The target is a YugN-like family protein from Paenibacillus.

Target sequence: MIINNTGLDGVQSELSHLDDSAEQLGFVRWQWEYYRATYDLKLEDRATNSEYFVRINTRAVEGKLENPHAVLAIEAVYIGKATFPHGMEYESPIPEPIMSIANQKLEQLKQLLA

Starting nanobody (VHH), numbered sequentially like the target: QVQLQESGGGLVQAGGSLRLSCTVSGRSFNNLALGWFRQAAGKGREFVAAMVVGGGWTYHTDSVKGRFTISKDSAKNTMYLQMNSLKPEDTAVYYCAHKGGGDLGWFESEFVNWGQGTQVTVSS

Here is the predicted structure of the unmutated complex.
Amino acid sequence: MIINNTGLDGVQSELSHLDDSAEQLGFVRWQWEYYRATYDLKLEDRATNSEYFVRINTRAVEGKLENPHAVLAIEAVYIGKATFPHGMEYESPIPEPIMSIANQKLEQLKQLLA
Amino acid sequence: QVQLQESGGGLVQAGGSLRLSCTVSGRSFNNLALGWFRQAAGKGREFVAAMVVGGGWTYHTDSVKGRFTISKDSAKNTMYLQMNSLKPEDTAVYYCAHKGGGDLGWFESEFVNWGQGTQVTVSS
């Protein structure tokens, strides 16, 4: 599902600063082209052996990846359950402890990018 | 573009071990999601294992769990597949591949760059 009202949508940052800030919080950048990347945080629910991902979609608005001075804009933040081999899905509810951790990490990221 | 080259295939007796290597260039290794597929004669390519390199997050198909281990050496831009307790049904050409797109699905259609493959033959 989309996480609304994070204060992150539309935030812009240089690639190097975004990488540093996201890495401190456990996010991993994954890119598949020169102008788009995701920052993914894996959250495990050990009680159910389930994996959840917080996914931050970004787009380069100046320069291109992986120029450290390229400027990325955050477009949207998603959370979903990942099931092997199908990937992320949005039908399953997100457990409250997982959502709480997700919101804490996203607030911390917002503060680092401020 | 991402470029991939497999090595380490060969002939081995059942119960034996091999380690495959996949050397990657063209993009930053730690920002990639990479997978191993295999294709037996007369069959389609099937998923074996994968890694989101930066997170060290790994996935294995059920038939190889406990026998195959995926790992990396970021200094060498190399992903490995350690194959233990090999069986004749593991005989195939093994490919490494780069996953495109932002979906976390591990289907063949999600992979956009492929190596040329390395043959693994397990004799009974």

All structures and effects on binding here are computed, so they are presumably reasonable guesses, but none has been measured.

The first variant is W57R. The binder's W57, in CDR2, lies against target V28, D40, K42 and F53. Judged against the baseline, here the starting design, the predicted effect on binding is a large reduction. No reliable pose emerges. Arginine could in principle pair with target D40, but it probably cannot replace a broad ring, and it brings positive charge near target K42.

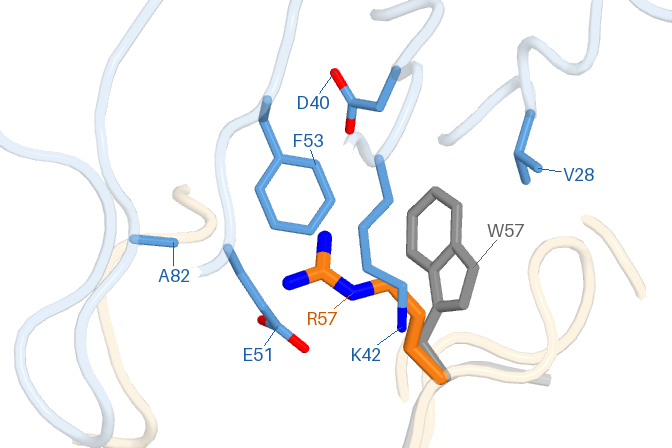
W57R laid onto the earlier pose near target V28, D40, K42 and F53, with the old side chain gray, the new one orange and target residues blue. Dashes in these pictures mark polar contacts in a single prediction; the text counts only contacts that most of the models share.

In G55E+K99R+G101S, CDR2's G55 starts out grazing target V28, while in CDR3, K99 rests on target W30 and G101 brushes W30 and W32. The modelled interaction suffers badly, and the binder has no dependable placement. Either glycine may need to stay small, but the three swaps cannot be separated.

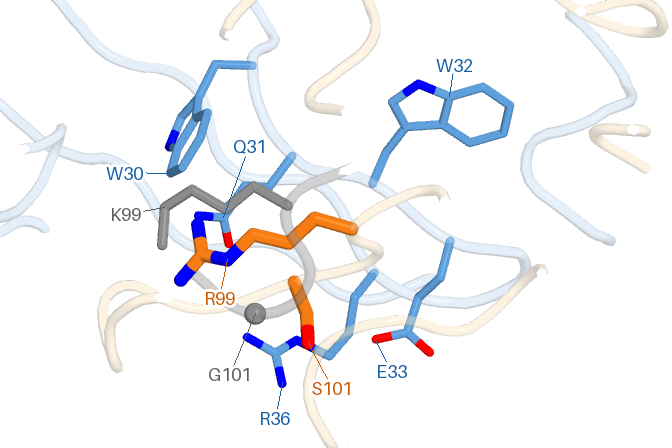
K99R and G101S near target W30, Q31 and W32.

N31Y+Y59H+G102S touches all three CDRs. N31 shares a backbone hydrogen bond with target Q31, Y59 leans on target F84, and the G102 backbone bonds to target R55. With these swaps, predicted affinity is preserved, and the baseline stays. All three contacts survive. Y31 adds packing against target R29 and Q31, S102 meets target W32, and binder V52 reaches target W30. The set is probably tolerated because backbone bonds can outlast a side-chain change and histidine keeps a flat ring at 59.

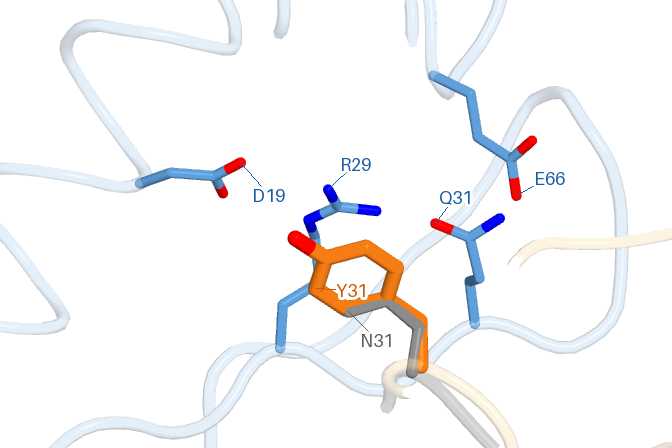
N31Y near target R29, Q31 and E66.

Next is N30D+A33D+D103M. In CDR1, N30 skims target R29 and A33 sits against target W30; CDR3's D103 lightly touches target W30, R55 and H86 through M88. Predicted affinity declines steeply, with no trustworthy pose. Placing a charge against the tryptophan or removing one near the arginine could each be costly.

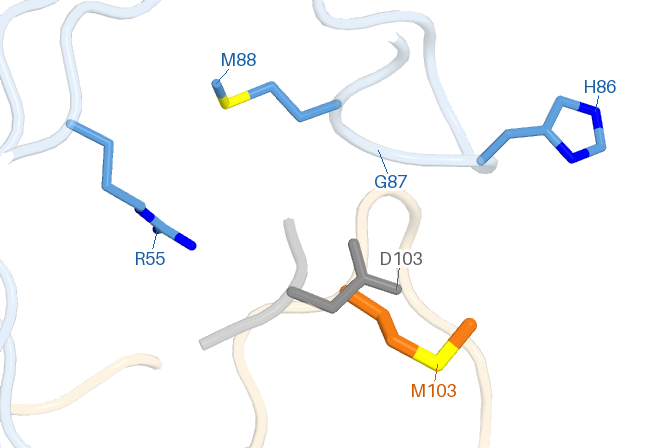
D103M laid onto the earlier pose near target R55, H86, G87 and M88.

G55M alone changes the glycine that grazes target V28. The computed effect on binding is a large reduction, and the complex is left uncertain. Both variants with a side chain here fare badly, suggesting that CDR2 needs glycine's small size or its freedom to turn tightly.

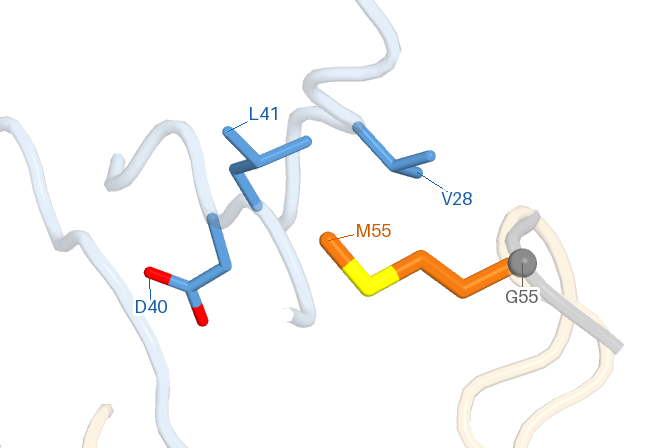
G55M near target V28, D40 and L41.

S28R+N31P+G105S alters CDR1's S28, which hydrogen-bonds to target E66; N31, backbone partner of target Q31; and CDR3's G105, which skims target P85, H86 and G87. The predicted interaction suffers greatly, and no convincing pose forms. Proline lacks a backbone NH and restricts the loop, making it a plausible cause, though the other swaps may contribute.

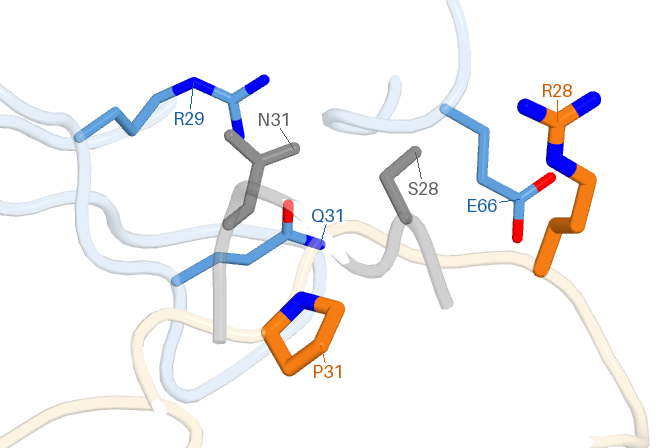
N31P and S28R near target R29, Q31 and E66.

W106I replaces a CDR3 tryptophan that covers target F84 and P85 and shares a backbone hydrogen bond with P85. Where this swap is made, modelled affinity falls sharply. The binder's position becomes uncertain. Isoleucine is hydrophobic too, so the likely loss is the wide, flat face that suits phenylalanine and proline rings.

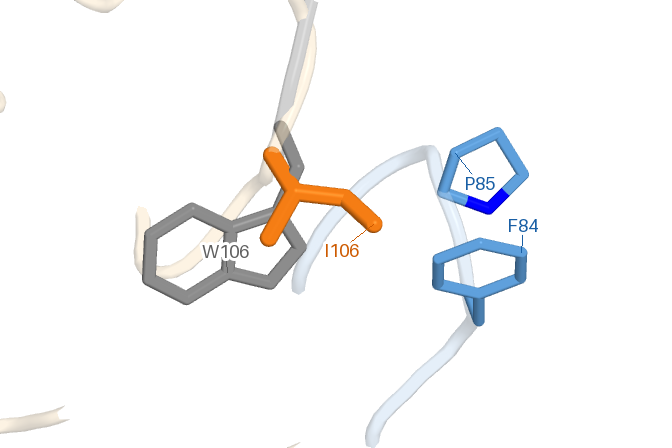
W106I beside target F84 and P85.

N31G strips the side chain from the CDR1 residue whose backbone bonds to target Q31. Predicted affinity declines heavily, and no pose is well supported. Glycine can still make that bond, so the contacts do not explain the result. Since tyrosine is tolerated in a combined variant, extra loop flexibility is a likelier cause than a need for asparagine.

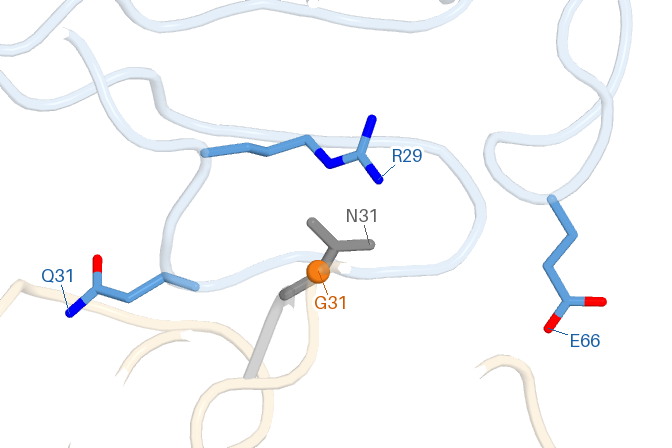
N31G near target R29, Q31 and E66.

R27Q changes the CDR1 arginine lying along target E33 and Y34. Its predicted effect on binding is neutral, and it is not kept. Q27 retains the contact with target Y34 and loses E33, while binder V52 meets target W30. The positive charge appears dispensable despite the nearby glutamate.

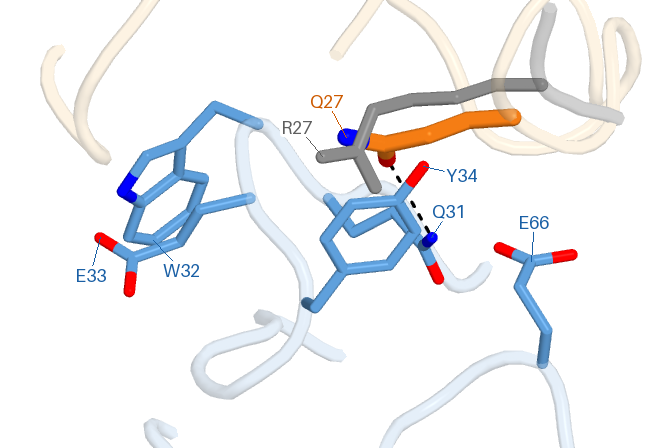
R27Q near target W32, E33 and Y34.

Y59I replaces the CDR2 ring that leans on target F84. The computed interaction suffers severely, with no credible placement of the binder. Tyrosine and histidine both reach that phenylalanine, so a short, branched side chain may have the wrong shape.

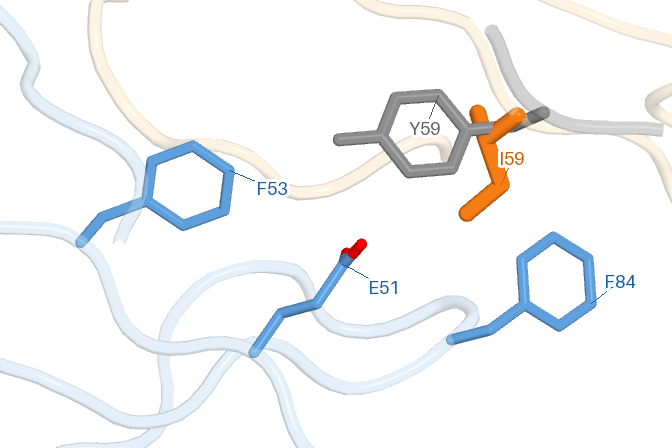
Y59I near target E51, F53 and F84.

L104Y changes a CDR3 leucine nestled among target W30, F53, G87 and M88. With this swap, predicted affinity climbs, and the variant becomes the baseline. Y104 keeps all four contacts and adds a hydrogen bond to target D40; binder V52 also touches target W30. Tyrosine seems to suit a mostly hydrophobic pocket with an acidic edge, filling it with the ring and offering the hydroxyl to the aspartate.

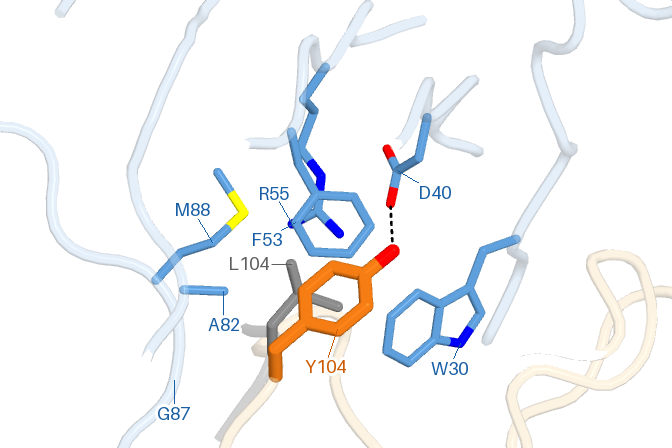
L104Y among target W30, D40, F53, G87 and M88.

Y59R replaces a tyrosine that, in this baseline, both contacts target F84 and hydrogen-bonds to target E51. Predicted affinity declines, and the swap is dropped. Yet R59 forms a salt bridge with E51 and still touches F84, and binder N31 gains packing with target Q31. The contacts alone do not explain the decline; an exposed charge pair may be worth less than a rigid ring.

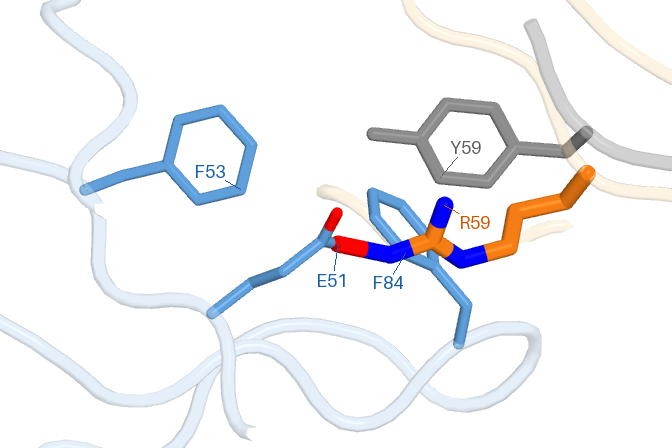
Y59R near target E51, F53 and F84.

K99Q changes the CDR3 lysine resting on target W30. Against the baseline, the predicted effect is an improvement, and K99Q is carried forward. Q99 itself only grazes W30. Binder D103 gains a backbone hydrogen bond with target M88, and binder Y59 presses against target E51. Three contacts go: binder R27 with target E33, binder N31 with target E66, and binder Y104 with target G87. A shorter, neutral side chain may let CDR3 settle more comfortably.

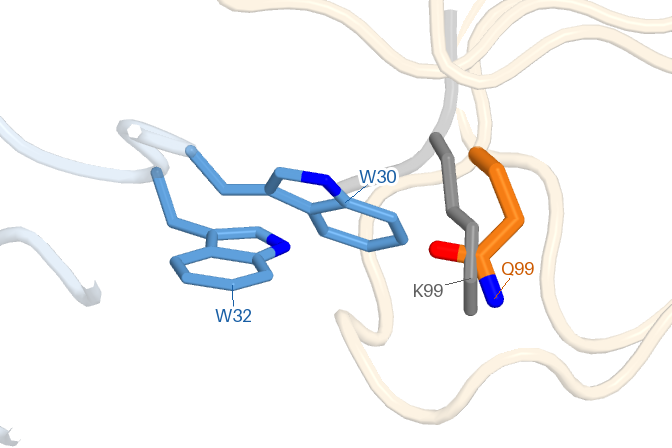
K99Q near target W30 and W32.

D103Y+Y104K+W106F reworks CDR3. D103 shares a backbone bond with target M88, Y104 contacts target W30 and F53 and bonds to D40, and W106 covers target F84 and P85. The modelled interaction suffers greatly. Y103 now contacts target F53, A82, G87 and M88, with backbone-mediated bonds to D40 and R55, while K104 merely brushes target H86 and G87. F106 keeps the tryptophan's contacts, but binder Y59, G102 and F107 each lose one. The loop appears to shift, with the new tyrosine a poor stand-in for the old, though no swap is tested alone.

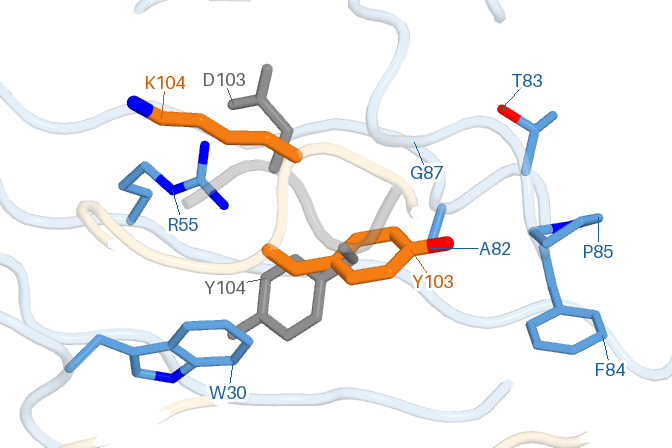
D103Y and Y104K near target W30, R55, A82 and G87.

W57Y puts a different aromatic residue where CDR2's tryptophan spans target V28, D40, K42 and F53. Here the binder's predicted affinity drops. Y57 holds on to target K42 and F53 but loses V28 and D40. A single ring apparently preserves the pose, which arginine does not, but covers too little of the patch.

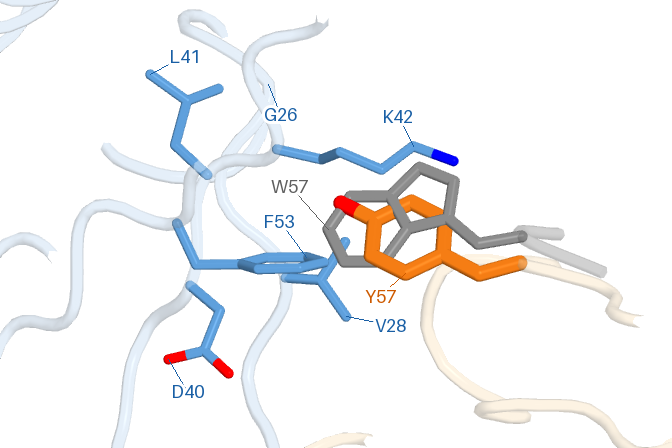
W57Y near target V28, D40, K42 and F53.

A33V enlarges the CDR1 alanine that sits against target W30. Predicted affinity improves, making this the baseline. V33 touches the same tryptophan, and no other contacts change. Its two extra carbons probably fit more snugly against the ring while keeping the spot nonpolar.

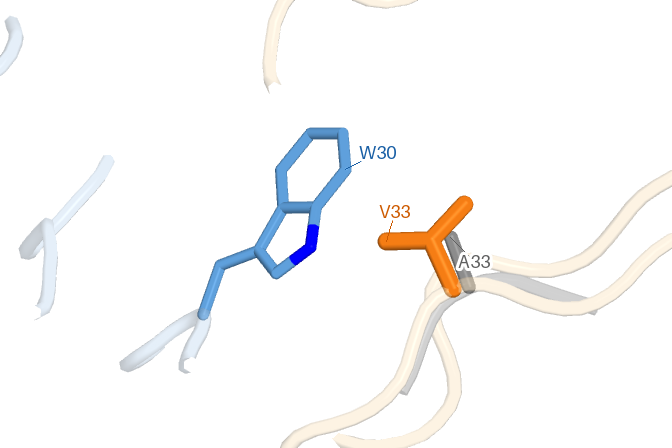
A33V beside target W30.

W106S puts a small polar residue in place of the CDR3 tryptophan over target F84 and P85. The computed effect on binding is a large reduction. S106 makes no lasting contact, binder F107 loses target P85, and binder Y59 loses target E51. Binder Y59 and framework F47 now meet P85, and binder Q1 bonds to target Y34, suggesting that the nanobody shifts. Together with the isoleucine result, this points to a large aromatic anchor at 106.

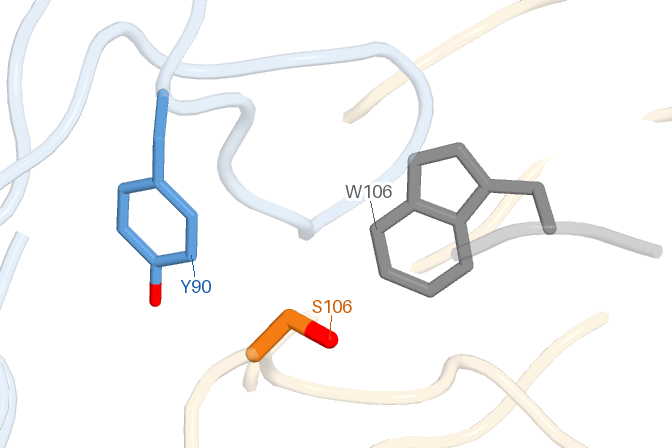
W106S, with the old binder laid onto the new pose, and target Y90.

In R27A+Y104T+G105S, R27 starts out touching target W32 and bonding to its backbone. Y104 sits among target W30, D40, F53 and M88, hydrogen-bonded to D40, and G105 skims target P85 through G87. The predicted interaction suffers badly, leaving no reliable pose. Threonine is probably too short for the pocket, but G105S appears in both this and an earlier poorly placed variant and may share the blame.

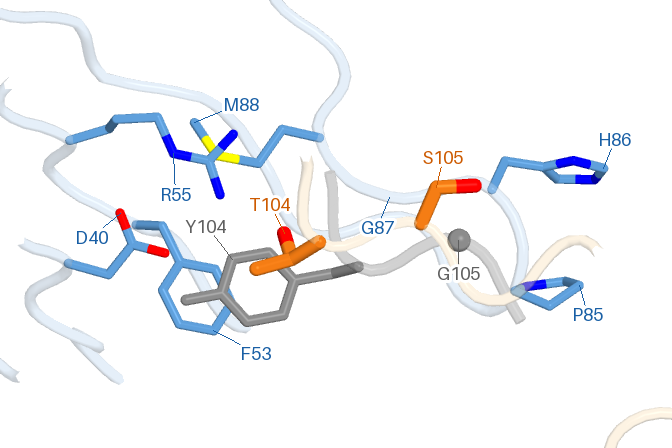
Y104T and G105S near target D40, F53, P85 and M88.

G100I+E110D+V112H changes three CDR3 residues: G100 grazes target W32, while E110 and V112 have no consistent target contact. With these swaps, predicted affinity climbs, and all three are kept. I100 lightly touches target W30, Q31 and W32; D110 and H112 still make no lasting contact. Binder S28 gains two hydrogen bonds to target E66, and binder N31 gains one to the backbone of target R29. The swaps may steady CDR3 and help neighbouring CDR1 seat, but none can be credited individually.

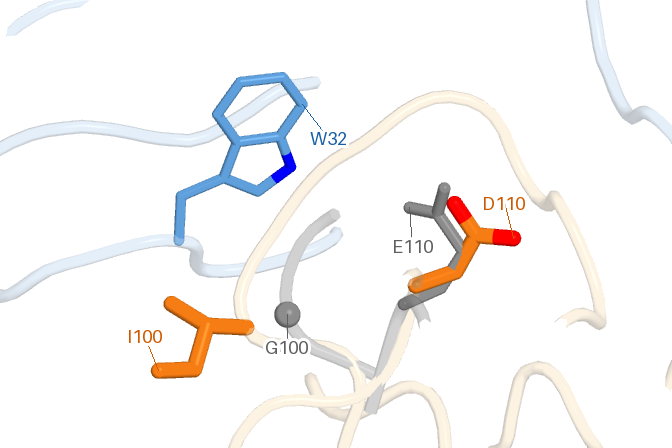
G100I and E110D, with target W32.

The best design overall carries A33V+K99Q+G100I+L104Y+E110D+V112H. It has a confidently modelled interface and is predicted to bind far better than the start.

Final sequence: QVQLQESGGGLVQAGGSLRLSCTVSGRSFNNLVLGWFRQAAGKGREFVAAMVVGGGWTYHTDSVKGRFTISKDSAKNTMYLQMNSLKPEDTAVYYCAHQIGGDYGWFESDFHNWGQGTQVTVSS

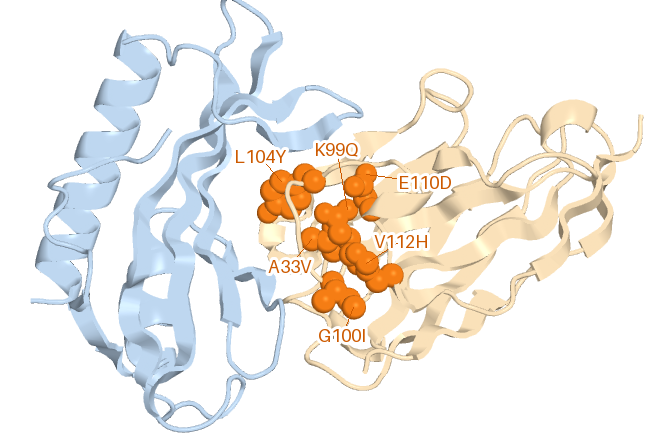
The final complex, with the target pale blue, the binder pale orange and side chains that differ from the start as orange spheres.

Against this target, the predictions favor aromatic side chains at several binder positions: tryptophan at 57 over target V28, K42 and F53; tryptophan at 106 over target F84 and P85; and tyrosine at 104, between target W30, F53 and M88 with its hydroxyl toward D40. A ring at 59 suits target F84, and tyrosine there also bonds to E51. Binder F47 and F107, never varied, complete the packing around target F84 through H86. Beside target W30, valine is preferred to alanine at binder position 33, and glutamine to lysine at 99.

Polar contacts surround this core in the final model. Binder S28 and N31 bond to target E66, R29 and Q31, the binder's G102 backbone holds target R55, and binder D103 forms a salt bridge with R55 and bonds to target M88 and Y90. The predictions argue against shrinking the tryptophans, trading the rings at 57 or 59 for arginine, putting isoleucine at 59, adding a long side chain at 55, or placing glycine at 31. Proline at 31, aspartate at 33, serine at 105, and lysine or threonine at 104 are also suspect, though they appear only in combination with other swaps.